Q: Which surface of the target, a RelE/ParE family toxin from an Aurantimonas type II toxin-antitoxin system, does this nanobody cover?

Target sequence: MYEVEIGETERFRIDCGLYGLEAERYEQALRILRSDPVIGKQRPDSPALWDWSFRSLRITYALSDQIDRIVLLRVVPLESPVARPIQAVLKAIRVINDVKRLFGL

Starting nanobody: QVQLVESGGGVVQPGRSLRLSCAASGFITNVKAVGWYRQAPGKQRELVASIITSNGSINYADSVKGRFTISRDNSKNTMYLQMNSLKPEDTAVYYCATLISQGGRAYVYWGQGTQVTVSS

A model of the two together, with the target as the first chain:
Amino acid sequence: MYEVEIGETERFRIDCGLYGLEAERYEQALRILRSDPVIGKQRPDSPALWDWSFRSLRITYALSDQIDRIVLLRVVPLESPVARPIQAVLKAIRVINDVKRLFGL
Amino acid sequence: QVQLVESGGGVVQPGRSLRLSCAASGFITNVKAVGWYRQAPGKQRELVASIITSNGSINYADSVKGRFTISRDNSKNTMYLQMNSLKPEDTAVYYCATLISQGGRAYVYWGQGTQVTVSS
């Protein structure tokens, strides 16, 4: 078996400060996601990307193909438009799916 | 403590059907998702079909929609993959997987895999 690991991007950290996902709310979000990586809804056009509504915020995260790693990418007010993934997000998805290559140097 | 065992693989001709089973043993609580994956030679393991237990959502890879059906029997801790209209490109090792929440953490359990070969 494999424990699911959570990472986050610098952009996500900036979003947390901007939109108030801090302290107890931040820790609660991580606890929930650690116990239920599939709590969000998978994007049909980008299957590695998931959107999760939490306390009037939308958290966007990537879930690896092997379901062993999550990367927190964005958090915005729930009523914000869903943004298309940018190159940095697409790169992060590729990295989390290539974990074997990273450790096999 | 959780063990998954696949069965039902084999060698079949194109157009035929197979039914894969995945039996889970050990203490199983708080299952979040179940699924079938496959890995063909020289390719990465890919999702074939999945069920998210909280809402019953089922997802299929585009290449198998309309031909494969995933199902689950909670009373027997068993998951199935009915594979109809098999094609040579379905040849792969098929793995079952279960996402389980234990002690506030999620864990993925994998079976050992069962070979499916579609060839004339």

A: It covers the toxin's N-terminal segment, the end of a helix at Arg34 and Ser35, the loop that follows, and nearby Trp50, Gln66 and Ile67. Most contacts come from the nanobody's CDR3. Numbering is sequential along each chain and follows no antibody scheme. All structures are modeled, and the effects on binding are computed estimates that no experiment has checked.

Q: What happens with Leu99Trp in CDR3?

A: Leu99 rests against the target's Pro37, Val38 and Ile67. The mutation is predicted to impair binding, so the starting design remains the reference, the best design so far. The candidate has no reliable modeled pose, but the indole may be too large for this hydrophobic patch.

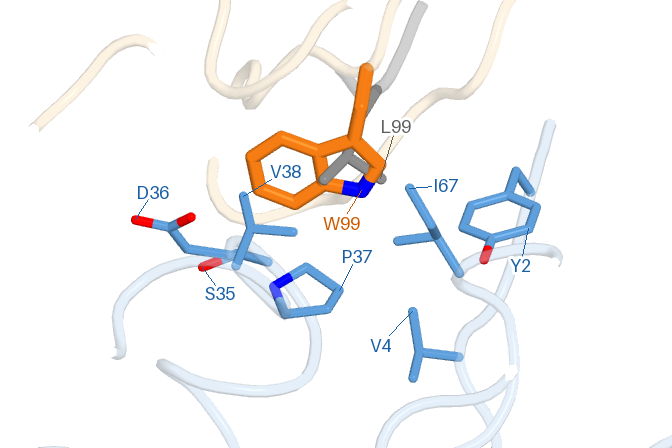
Leu99Trp, with the old side chain gray, the new one orange, and target residues including Pro37, Val38 and Ile67 blue. The close-ups each come from a single predicted structure, whose polar contacts are dashed; the text counts only contacts that most of the models share.

Q: And Tyr107Leu, further along that loop?

A: Tyr107 lies against the target's Met1 and Glu3. Leucine is predicted to be damaging and is dropped. It touches only Met1, and the binder's Ala106 and Val108 lose their backbone hydrogen bonds to the target's Val4 and Tyr2. The tyrosine may help hold CDR3 against the toxin's N-terminal segment.

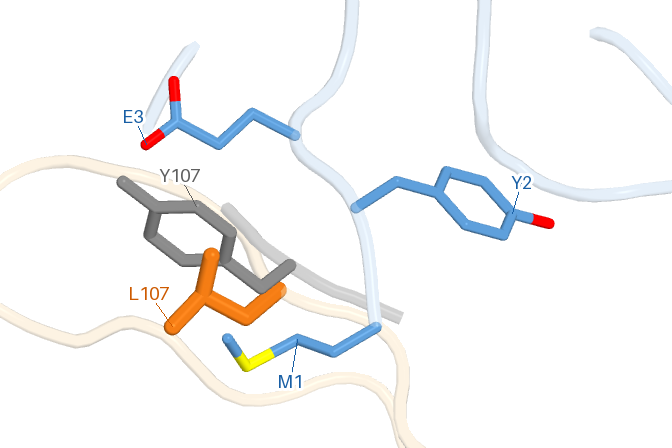
Tyr107Leu beside the target's Met1, Tyr2 and Glu3.

Q: How does Ala106Tyr, next door, fare?

A: Ala106 makes backbone-to-backbone hydrogen bonds with the target's Val4 and Arg34, and nestles against Val4, Ser35 and Pro37. Tyrosine is predicted to impair binding severely, so alanine stays. The candidate cannot be placed with confidence; a space that suits a methyl group probably has no room for a ring.

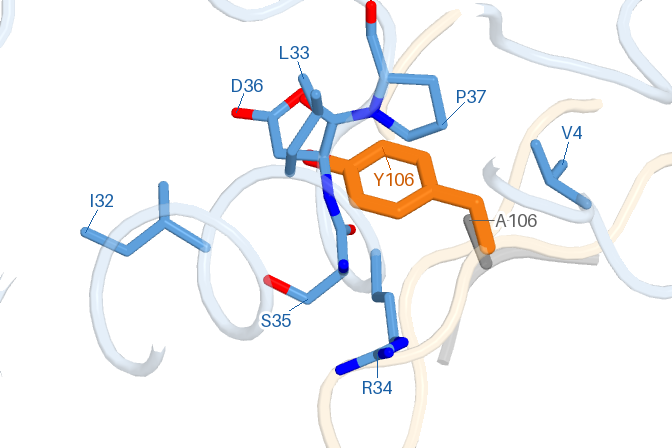
Ala106Tyr laid onto the earlier design's pose, near the target's Val4, Arg34, Ser35 and Pro37.

Q: What about Ser54Arg in CDR2?

A: Ser54 has no lasting contact with the toxin. The mutation is predicted to improve binding, and this candidate becomes the reference. Arginine hydrogen-bonds to the backbone of the target's Val38, Ile39 and Gly40 and leans on Ile39. Its length likely carries hydrogen-bond donors to carbonyls that serine cannot reach.

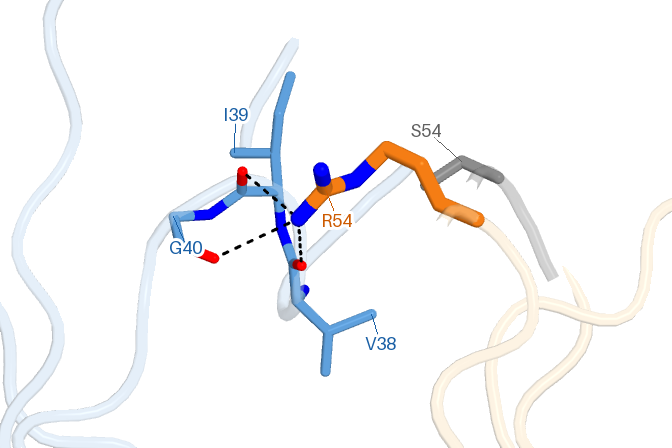
Ser54Arg with the target's Val38, Ile39 and Gly40.

Q: Back in CDR3, what does Ala106Ser do?

A: The alanine sits between the target's Val4 and the helix end, bonded to both through its backbone. Serine is predicted to be tolerated, without a gain, and is not carried forward. It keeps those bonds and adds hydrogen bonds to the backbone of the target's Arg34 and Ser35. The cost of burying a hydroxyl may cancel their benefit.

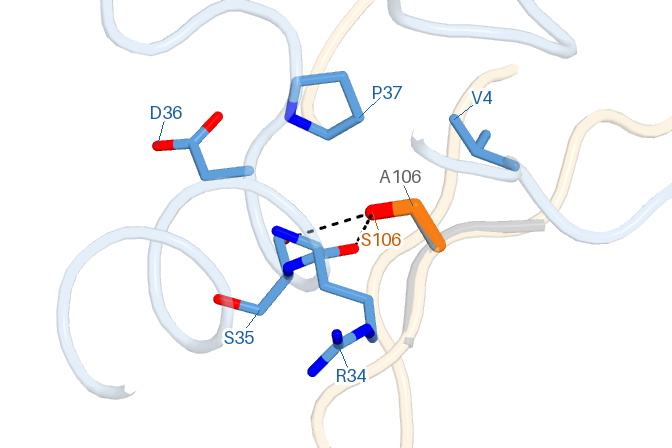
Ala106Ser among the target's Val4, Arg34, Ser35 and Pro37.

Q: What follows from Lys32Tyr in CDR1?

A: In the reference, Lys32 touches the target's Asp36 and forms a salt bridge with it. This mutation is predicted to be highly damaging, and lysine is retained. No dependable pose emerges, but a neutral ring cannot replace the charge pair, which may account for the loss.

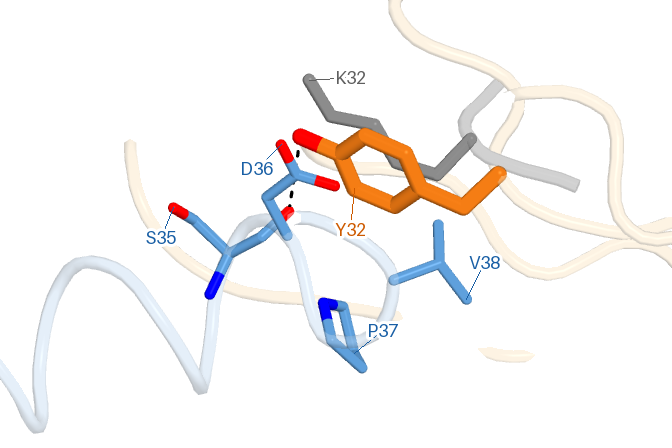
Lys32Tyr near the target's Ser35, Asp36, Pro37 and Val38.

Q: And Arg105Trp in CDR3?

A: Arg105 makes a salt bridge with the target's Glu3 and also lies against its Arg34, a like charge. Tryptophan is predicted to impair binding greatly, so the reference stands. Its contacts are uncertain, but pairing with Glu3 seems to be worth more than relief from any repulsion.

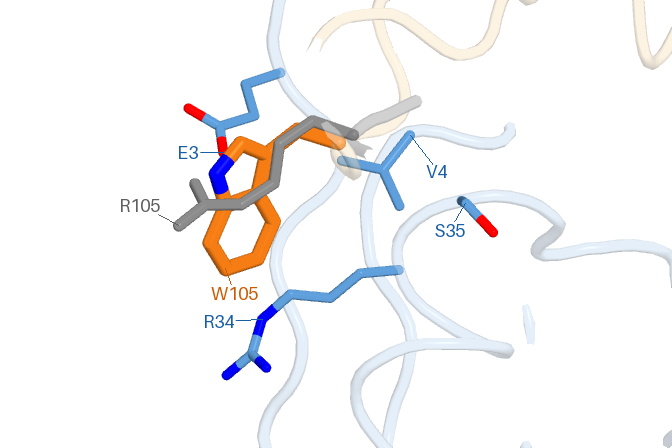
Arg105Trp laid onto the earlier design's pose, near the target's Glu3 and Arg34.

Q: How does Arg54Phe in CDR2 compare with the reference?

A: Arg54 bonds to the target's backbone from Val38 to Gly40. Phenylalanine is predicted to be damaging, and arginine stays. The ring finds no stable contact, which suggests that this position needs far-reaching hydrogen-bond donors and gains little from bulk alone.

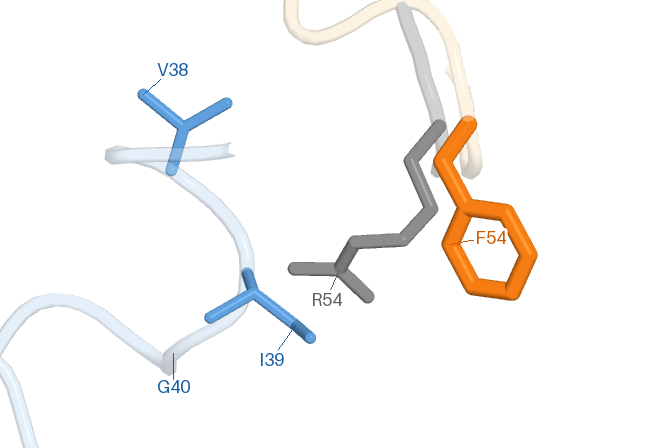
Arg54Phe with the target's Val38, Ile39 and Gly40.

Q: What is the effect of Ser101Val in CDR3?

A: Ser101 hydrogen-bonds to the backbone of the target's Ser35. The mutation is predicted to impair binding sharply and is discarded. Valine touches Ser35 without that bond, while the binder's Arg105 and Ala106 stop packing against the target's Arg34 and Val4, respectively. The small hydroxyl probably anchors the loop.

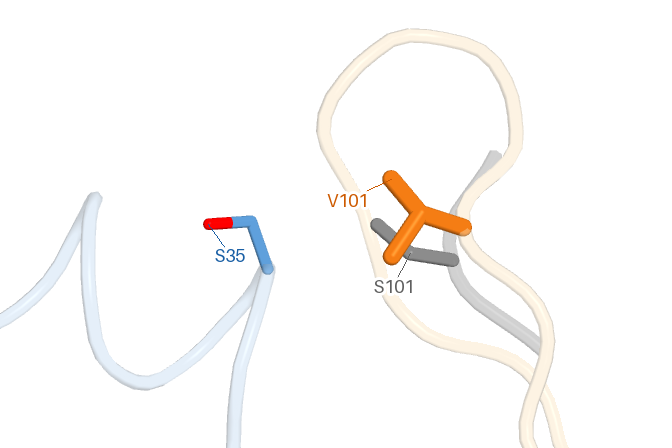
Ser101Val next to the target's Ser35.

Q: What about Arg105Tyr in the same loop?

A: Arg105 still lies against the target's Glu3 and Arg34, pairing with the glutamate. Tyrosine is predicted to be very damaging, leaving the reference unchanged. As with tryptophan, there is no trustworthy pose, and the missing positive charge is a plausible common cause.

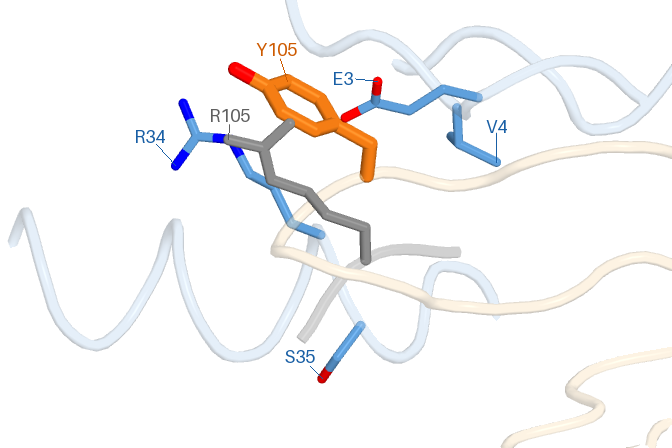
Arg105Tyr laid onto the earlier design's pose, beside the target's Glu3 and Arg34.

Q: How does Ala33Ile in CDR1 turn out?

A: Ala33 makes no consistent contact with the target. Isoleucine is predicted to be highly advantageous and joins Arg54 in the new reference. It reaches the target's Val38 and Ile67, probably filling a hydrophobic gap.

Nearby contacts shift too. The binder's Lys32 now packs against the target's Val38 instead of Asp36, and its Asn59 gains a hydrogen bond to the target's Gln42. Meanwhile the binder's Arg54 loses its bond to the target's Ile39, and its Leu99 no longer touches Val38.

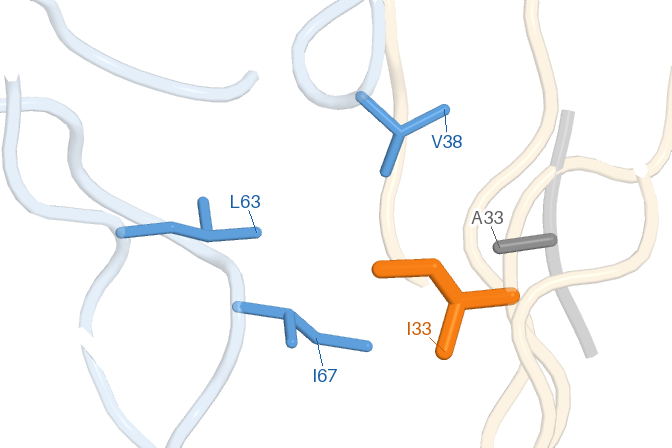
Ala33Ile with the target's Val38, Leu63 and Ile67.

Q: And Val108Tyr in CDR3?

A: Val108 pairs its backbone with that of the target's Tyr2 and contacts Ile67 and Asp68. Tyrosine is predicted to impair binding severely, so valine remains. It keeps all those contacts and adds packing against the target's Tyr2 and Val4, so the contacts do not explain the result. Crowding is one possibility.

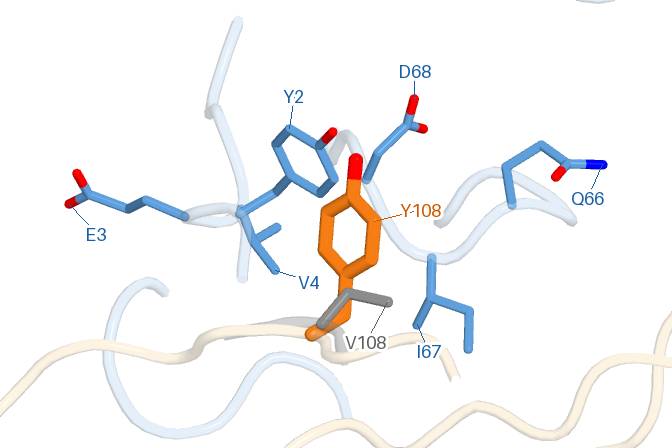
Val108Tyr among the target's Tyr2, Val4, Ile67 and Asp68.

Q: What does Thr98Gln do, near the start of CDR3?

A: Thr98 only grazes the target's Ile67. Glutamine is predicted to be tolerated, with binding about the same, and the reference keeps threonine. The new side chain has no persistent target contact, so this position seems to contribute little directly.

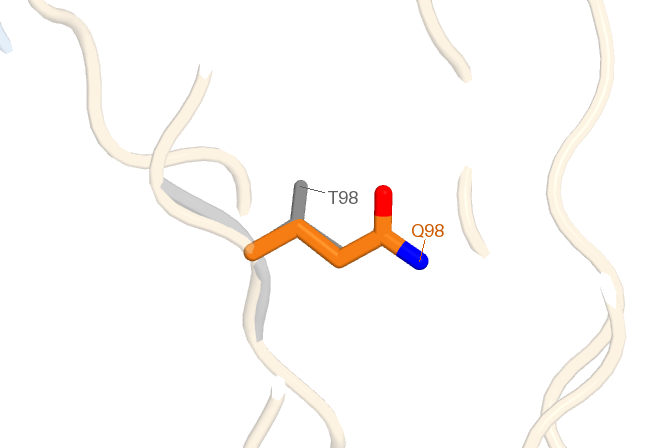
Thr98Gln with the old binder laid onto the new pose and no target residue close enough to draw.

Q: What about Ile52Met in CDR2?

A: Ile52 sits against the target's Val38 and Trp50. The mutation is predicted to be damaging and is set aside. Methionine touches the same two residues, so the contacts offer no explanation, though a more flexible chain may cost more to hold in place.

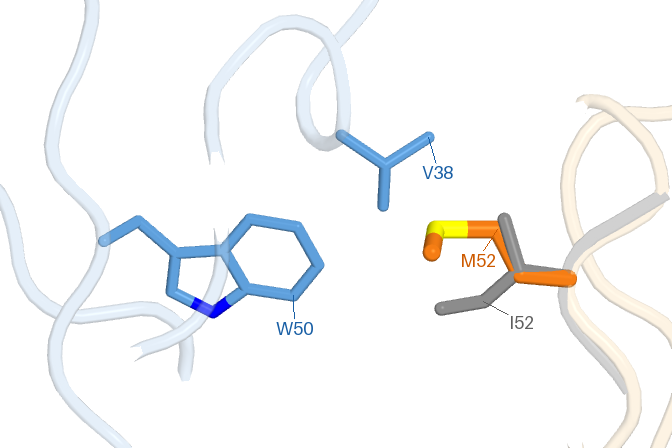
Ile52Met near the target's Val38 and Trp50, with the old binder laid onto the new pose.

Q: And Tyr109Leu, at the end of CDR3?

A: Tyr109 touches only the target's Met1. Binding is predicted to be essentially unchanged, and tyrosine stays. Leucine keeps that contact, which apparently does not require an aromatic ring.

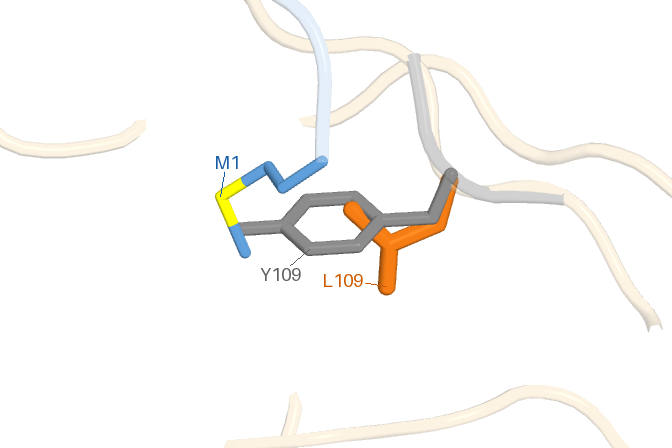
Tyr109Leu beside the target's Met1, with the old binder laid onto the new pose.

Q: How does Tyr107His fare?

A: In the current reference, Tyr107 of CDR3 spans the target's Met1, Tyr2 and Glu3. Histidine is predicted to impair binding and is not adopted. It keeps Met1 and Glu3 but loses Tyr2, although the binder's Arg105 gains a hydrogen bond to the backbone of the target's Val4. Like leucine, it may cover too little of this segment.

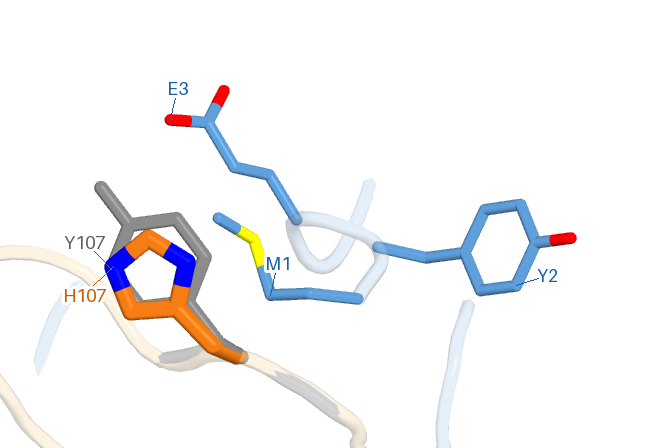
Tyr107His along the target's Met1, Tyr2 and Glu3, with the old binder laid onto the new pose.

Q: What happens with Ile52Leu in CDR2?

A: The isoleucine's partners are again the target's Val38 and Trp50. Leucine is predicted to be tolerated but no better, so the reference holds. It contacts both residues. Taken with methionine, this hints that a branched aliphatic side chain suits the site.

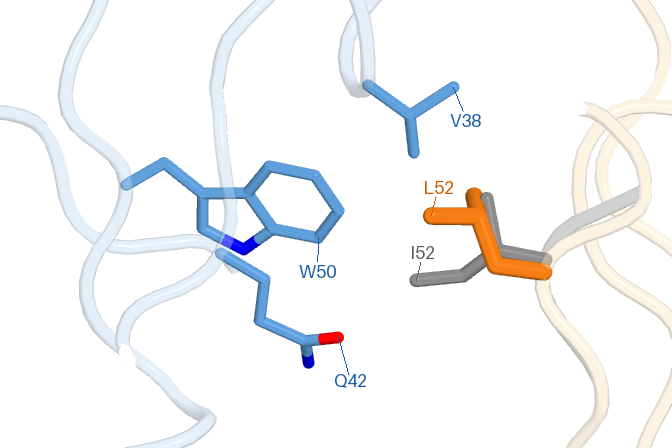
Ile52Leu with the target's Val38, Gln42 and Trp50.

Q: And Ser101His in CDR3?

A: Ser101 still bonds to the backbone of the target's Ser35. Histidine is predicted to be strongly damaging, and serine is kept. The ring rests on Ser35 without the hydrogen bond, and the binder's Ala106 loses its packing against the target's Val4. As with valine, a larger side chain seems to unsettle the loop.

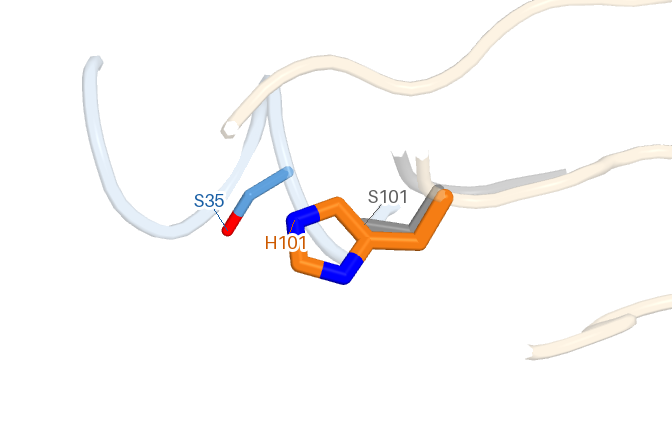
Ser101His next to the target's Ser35.

Q: Which design is best overall?

A: It is the one carrying Ser54Arg and Ala33Ile, which together are predicted to improve binding greatly over the start. Its interface is modeled with confidence.

Final nanobody: QVQLVESGGGVVQPGRSLRLSCAASGFITNVKIVGWYRQAPGKQRELVASIITRNGSINYADSVKGRFTISRDNSKNTMYLQMNSLKPEDTAVYYCATLISQGGRAYVYWGQGTQVTVSS

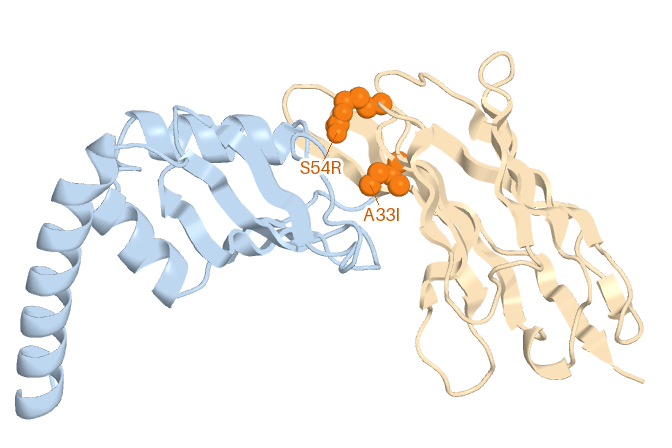
The whole final complex, with the target pale blue, the binder pale orange, and the side chains from Ala33Ile and Ser54Arg as orange spheres.

Q: What does this target want from a binder?

A: The predictions favor branched aliphatic side chains around the toxin's Pro37, Val38, Trp50 and Ile67: on the binder, isoleucine at 33, isoleucine or leucine at 52, leucine at 99 and valine at 108. Around that patch they favor specific polar partners, with Lys32 pairing with the target's Asp36, Arg105 with the target's Glu3, and Arg54 reaching the target's loop backbone.

They also favor a CDR3 that pairs its backbone with the toxin's N-terminal segment, with a small residue at 106, tyrosine at 107 and serine at 101 holding the helix end. Binder positions 98 and 109 appear more permissive, on one mutation each. The predictions argue against large aromatics at 99, 106 and 108, against trading any of those three positive side chains for rings, and against giving up the Ser101 hydrogen bond.